The target is a bacterial Pleckstrin homology domain-containing protein from Thermoplasmata.

Target sequence: MGLTKKDLTVDDEGIIIDHSLVSLTLPYSEIEDAVLVDEESFKLGHVVSGEKTDRRYIGKYVNSAFGIYTMYAYADVPKFIVVTYGGGKTLVFNLPTVSATEKTAEKMGAVSE

Starting minibinder: MSLAELLERLIGRLRELVRLESGEEARFYKRLIEAIKREFPDGAKNIPRVVRALERMLAVVEEEERRARRRARRRSQ

Predicted complex (target, then binder):
Amino acid sequence: MGLTKKDLTVDDEGIIIDHSLVSLTLPYSEIEDAVLVDEESFKLGHVVSGEKTDRRYIGKYVNSAFGIYTMYAYADVPKFIVVTYGGGKTLVFNLPTVSATEKTAEKMGAVSE
Amino acid sequence: MSLAELLERLIGRLRELVRLESGEEARFYKRLIEAIKREFPDGAKNIPRVVRALERMLAVVEEEERRARRRARRRSQ
Repeated sequence: MGLTKKDLTVDDEGIIIDHSLVSLTLPYSEIEDAVLVDEESFKLGHVVSGEKTDRRYIGKYVNSAFGIYTMYAYADVPKFIVVTYGGGKTLVFNLPTVSATEKTAEKMGAVSE
Repeated sequence: MSLAELLERLIGRLRELVRLESGEEARFYKRLIEAIKREFPDGAKNIPRVVRALERMLAVVEEEERRARRRARRRSQ
């Protein structure tokens, strides 16, 4: 028993987000690109639906860098993984710590920006 | 395609989605139109990064419209 059920899982098969505001299953075969970025590299933009608070960024967002995109992140973690999938769609997410986010990005083969 | 043309086409496709969908889906597309207008105001510069973002968004919205039209045809059969 090594796996604790969480809203976000990143494993050898892909990414699963199972949250009331975001439900997304991405096998790695659908992932076109992944980039690790700093908070300063993009603007969150405008939330279309979901949550934008001091604690979490979760939902559908629009900005000039990514267009419409899915956000699943901790607001106090200034690192993000930007995933392009399914013919040009964008997921932006992070984990509860900078270290966990960086380790996950490395595991996924993400390019650092 | 120019930035102005991309924006016009994008909003046009989203308006069609508002017409094709109902309830929460239609409200989502209405909110999306408003968010786009805020993030890409009139006179926005034709910056390559911005054009690429709009091209991605248009592609996503066009696929959603195709899916919505397929659902509508199935309901009529």

All structures and effects on binding here come from computation, not experiment.

## Mutant 1

Problem: Would you expect the binder mutations A44→M and V50→P to loosen its hold on the target?

Solution: No, the predicted hold tightens greatly, and both are carried forward. In the binder's third helix, P50 rests against target S64, which V50 only grazed. Loop residue M44 brushes the same serine, whereas A44 had no steady contact. Binder F40 gains target N63, binder R49 gains target A65, and binder R67 no longer sits near the like-charged target K89. Closer packing and less repulsion may both help, but neither mutation can be credited alone.

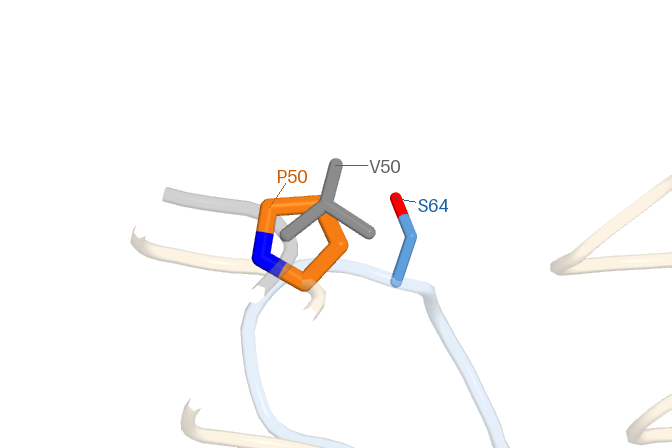
V50→P beside target S64, with the old side chain gray, the new one orange and target residues blue. Throughout, dashed lines are the polar contacts of just the one model drawn; the text goes by what most predictions agree on, which may be fewer bonds.

## Mutant 2

Problem: With F40→L, does the best design so far become less sticky toward the target?

Solution: Yes, it is predicted to be far less sticky, so F40 stays. This binder loop residue lies against target N63 and S64, and with leucine no reliable bound arrangement emerges. The broad aromatic ring may provide support that leucine cannot.

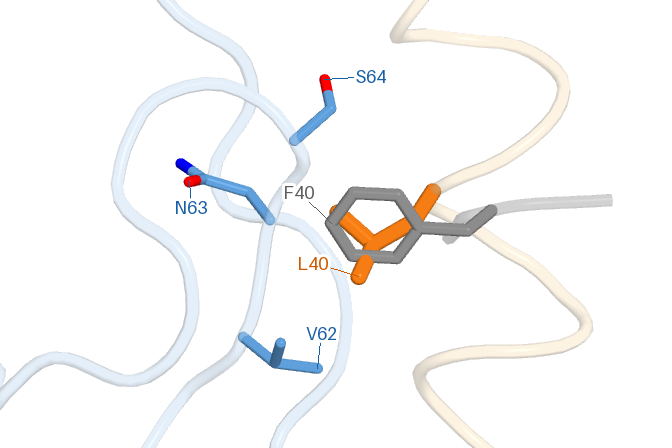
F40→L near target V62, N63 and S64.

## Mutant 3

Problem: Would the binder bind better or worse after A35→I and I36→Q?

Solution: Far worse, by prediction, and both are dropped. In the binder's second helix, A35 nestles against target H46 and V62, while I36 grazes that valine. The mutant cannot be placed with confidence. Crowding at binder position 35 or lost hydrophobic packing at 36 could be responsible.

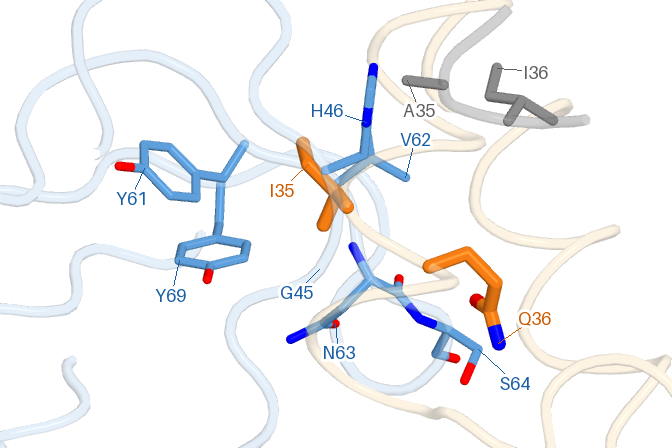
A35→I and I36→Q laid onto the earlier design's pose, near target residues including H46 and V62.

## Mutant 4

Problem: Would you expect A53→P to loosen the binder's hold?

Solution: Yes, the modelled hold loosens sharply, and A53 stays. The alanine sits against target F66, while the mutant has no dependable pose. Proline lacks a backbone amide hydrogen and probably disrupts the binder's third helix here.

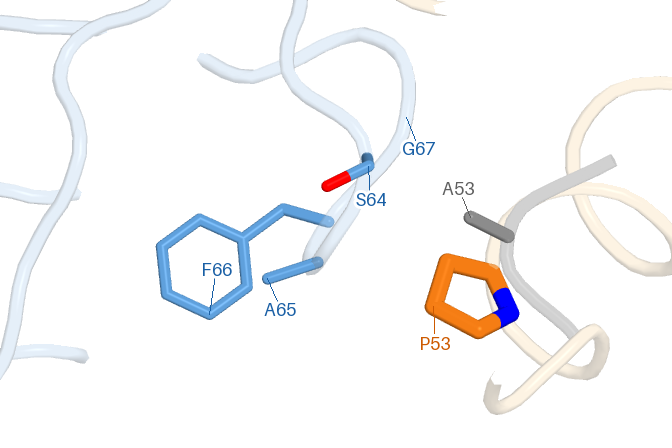
A53→P near target S64, A65, F66 and G67.

## Mutant 5

Problem: Does L7→R make the binder less sticky?

Solution: No, it is predicted to become stickier, and R7 joins the best design so far. Neither side chain at this first-helix position steadily touches the target, so the contacts do not explain the gain.

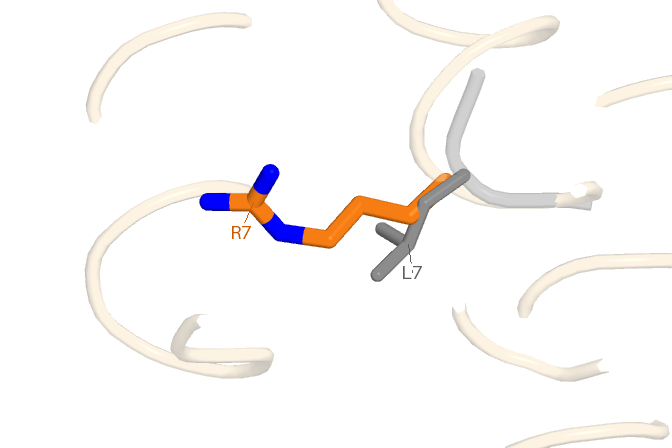
L7→R, with no target residue close enough to draw.

## Mutant 6

Problem: Is binding better or worse after V60→E?

Solution: Better, as computed, and E60 is kept. This position in the binder's third helix has no lasting target contact before or after, leaving the improvement unexplained.

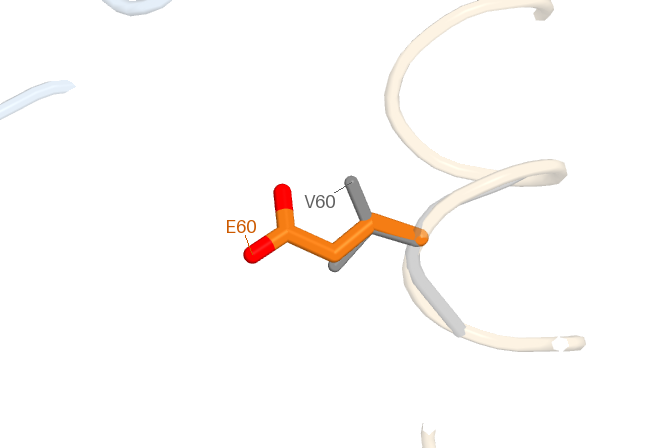
V60→E, with no target residue near enough to show.

## Mutant 7

Problem: Would you expect A35→E to loosen the hold?

Solution: Yes, the predicted hold is much looser, so A35 stays. Glutamate still meets target H46 but trades target V62 for V48. Binder R31 loses its hydrogen bond to the target V48 backbone, and binder E39 loses target G45. The longer, charged side chain seems to disturb its neighbours' fit.

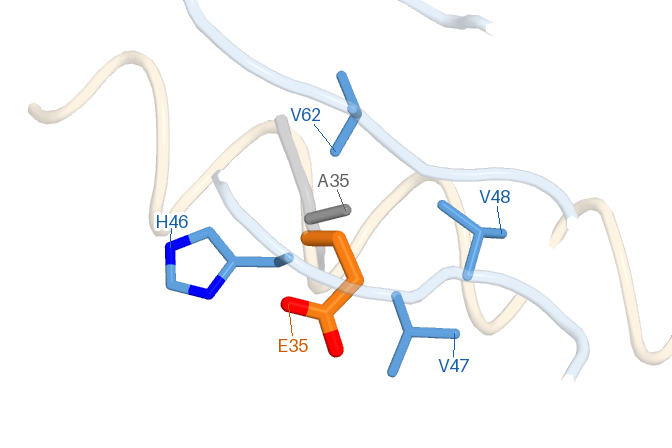
A35→E near target H46, V47, V48 and V62.

## Mutant 8

Problem: With A35→I and P50→T, does the binder become less sticky?

Solution: Yes, far less in the prediction, and neither is kept. Before, binder A35 meets target H46 and V62, and binder P50 meets target S64; afterward, the pose is uncertain. Branched isoleucine may be too bulky, although its effect is not isolated.

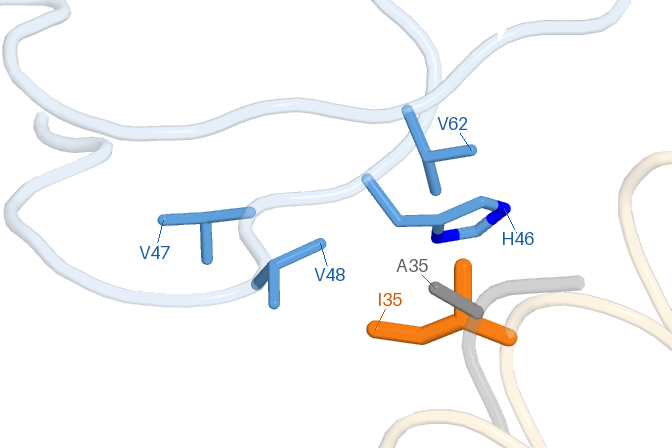
A35→I near target H46, V47, V48 and V62.

## Mutant 9

Problem: Would the binder bind better or worse after F28→I?

Solution: Predicted binding is much worse, so F28 stays. From the binder's second helix, its ring covers target strand residues V48, S49 and K60, whereas isoleucine only skims V48. Hydrophobicity alone appears insufficient without the ring's reach and flat face.

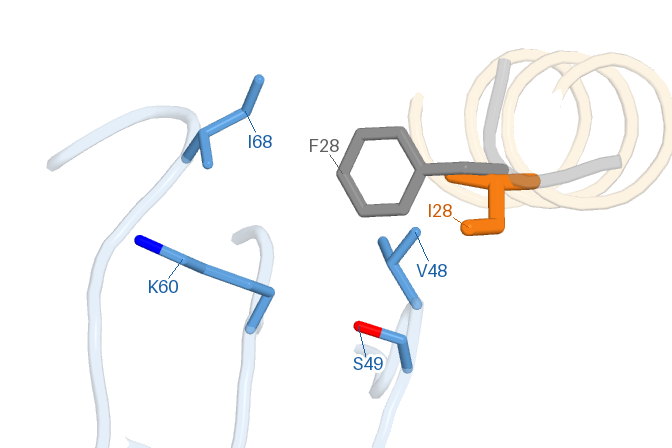
F28→I near target V48, S49, K60 and I68.

## Mutant 10

Problem: Would you expect R38→N to loosen the hold?

Solution: No, the computed hold is about unchanged, and R38 remains. This second-helix arginine leans on target H46, which the shorter asparagine scarcely reaches. That contact seems to contribute little.

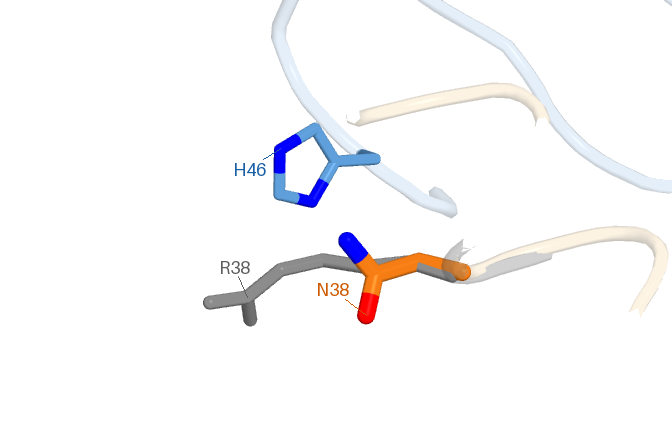
R38→N beside target H46.

## Mutant 11

Problem: Does E39→L leave the binder less sticky?

Solution: Yes, predicted stickiness falls steeply, so E39 stays in the second helix. Leucine keeps contact with target H46, V62 and N63 but loses G45 and the hydrogen bond to the H46 backbone, which its side chain cannot form. Elsewhere, binder L32 and M57 gain target V62, and binder R56 bonds to the target A65 backbone, while binder A35 and P50 lose target V62 and S64, respectively. The gains apparently cannot replace the polar anchor.

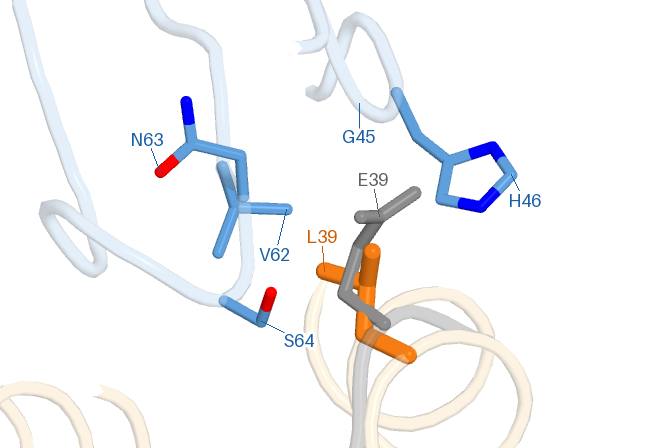
E39→L near target G45, H46, V62, N63 and S64.

## Mutant 12

Problem: Is binding better or worse after A35→Q?

Solution: Far worse, as modelled, and A35 stays. Like glutamate, glutamine shifts from target V62 to V48, costing binder R31 its backbone bond to target V48 and binder E39 its contact with target G45. New hydrogen bonds from binder Q35 to the target V47 backbone and from binder R38 to target H46 do not compensate. Since glutamine is neutral, size is the likelier shared problem.

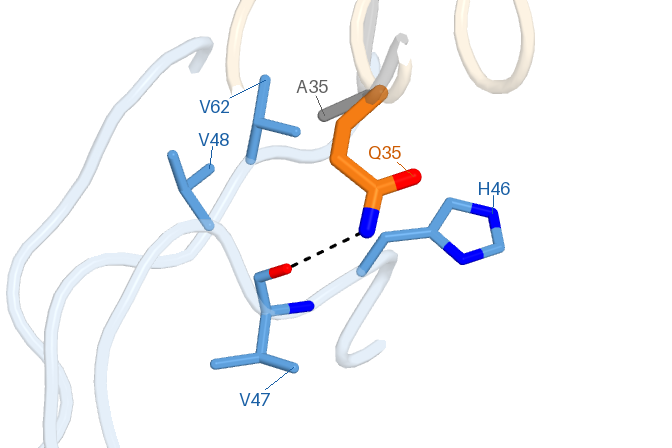
A35→Q near target H46, V47, V48 and V62.

## Mutant 13

Problem: Would you expect R49→E and P50→D to loosen the hold?

Solution: Yes, the predicted loosening is large, and both are dropped. The original third-helix pair rests on target loop residues A65 and S64, but the mutant finds no convincing placement. Adjacent negative charges may suit this patch poorly, though either mutation could be responsible.

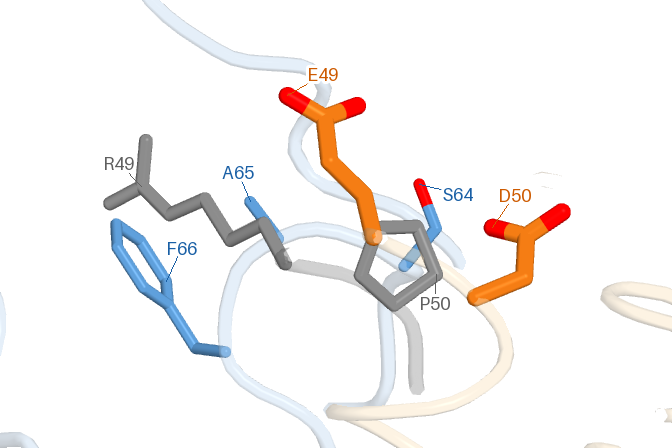
R49→E and P50→D near target S64, A65 and F66.

## Mutant 14

Problem: With R31→M and P50→R, does the binder become less sticky?

Solution: No, it is predicted to be about equally sticky, and neither is adopted. In the binder's second helix, M31 still lies against target V48 but loses the backbone hydrogen bond. Binder R50 keeps contact with target S64, and binder M44 settles against it too. Both mutations may be harmless, or their effects may cancel.

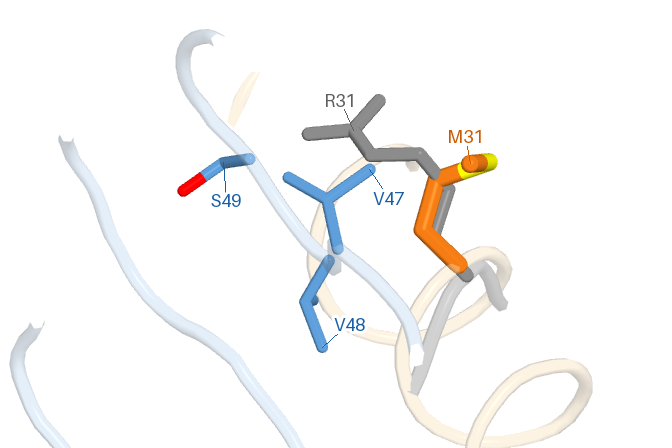
R31→M near target V47, V48 and S49.

## Mutant 15

Problem: Would the binder bind better or worse after R49→K?

Solution: Neither: binding is expected to be similar, and R49 remains. Both side chains are long and positive, and both rest on target A65, so arginine's particular tip seems unnecessary.

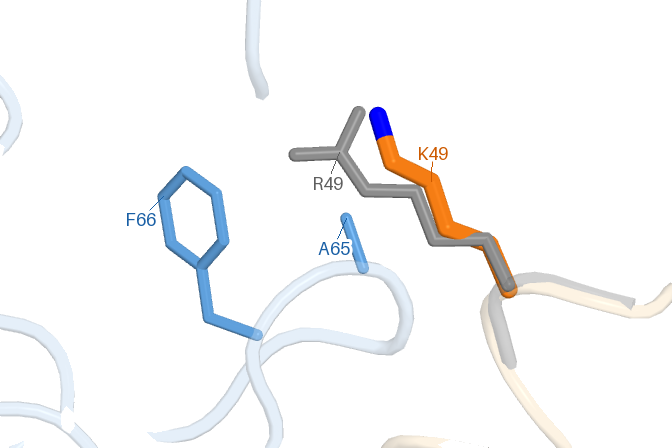
R49→K near target A65 and F66.

## Mutant 16

Problem: With R7 and E60 now in the binder, would you expect F40→L to loosen its hold?

Solution: Yes, the predicted hold again loosens greatly, and F40 stays. Its ring lies against target S64, while leucine leaves the pose unresolved. The preference for phenylalanine holds in both backgrounds.

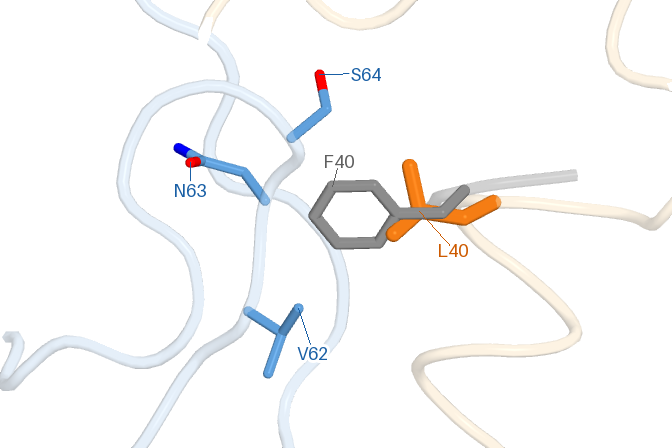
F40→L laid onto the earlier design's pose, near target V62, N63 and S64.

## Mutant 17

Problem: Does M57→F make the binder less sticky?

Solution: Yes, much less by prediction, so M57 stays. Both residues reach target G67 and I68 from the third helix, but binder R31 loses its packing against target V48. The rigid ring may displace the binder where flexible methionine fits.

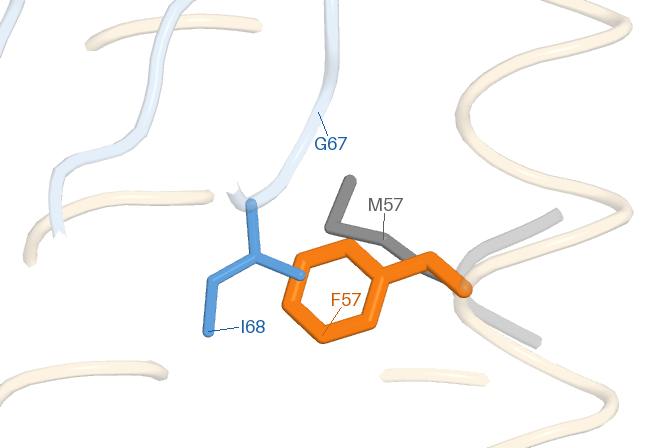
M57→F beside target G67 and I68.

## Mutant 18

Problem: Is binding better or worse after P50→A?

Solution: Neither: computed binding is similar, and P50 remains. Alanine only grazes target S64, so proline's closer contact and rigid ring appear dispensable in this design.

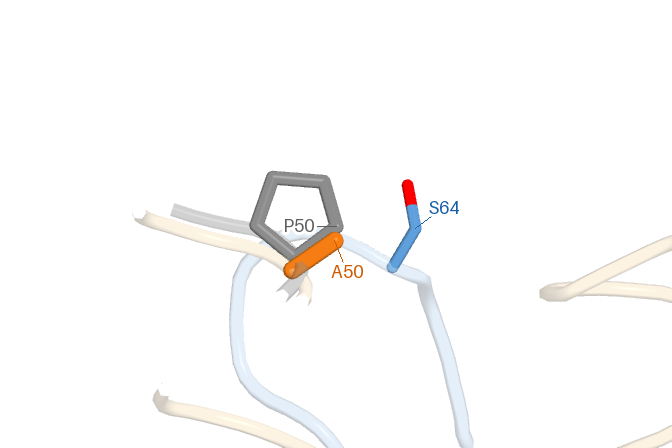
P50→A beside target S64.

## What the target wants

The best design overall carries L7→R, A44→M, V50→P and V60→E. It has a confidently modelled interface and is predicted to bind far better than the start.

Final sequence: MSLAELRERLIGRLRELVRLESGEEARFYKRLIEAIKREFPDGMKNIPRPVRALERMLAEVEEEERRARRRARRRSQ

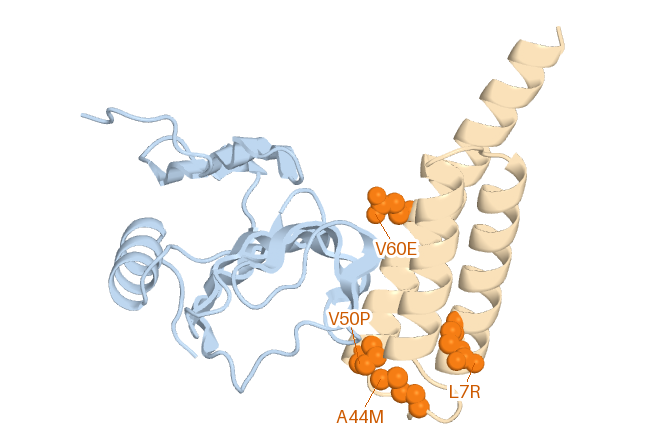
The final complex, with the target pale blue, the binder pale orange and side chains that differ from the start as orange spheres.

The predictions favor a binder helix fitted closely to the target's strands. That means aromatic F28 over target V48, S49 and K60, tiny A35 against target H46 and V62, and E39 hydrogen-bonded to the target H46 backbone. Beyond that helix, they favor the binder's F40 ring at target S64, helix-friendly A53 at target F66, and flexible M57 at target G67 and I68.

The predictions also favor binder M44 and P50 as a pair, and charged R7 and E60 for reasons the contacts do not reveal. Binder position 38 tolerates asparagine, 49 lysine, and 50 alanine. The binder changes they disfavor are larger side chains at 35, aliphatic replacements for the rings at 28 and 40, leucine at 39, proline at 53, phenylalanine at 57, and an acidic pair at 49 and 50.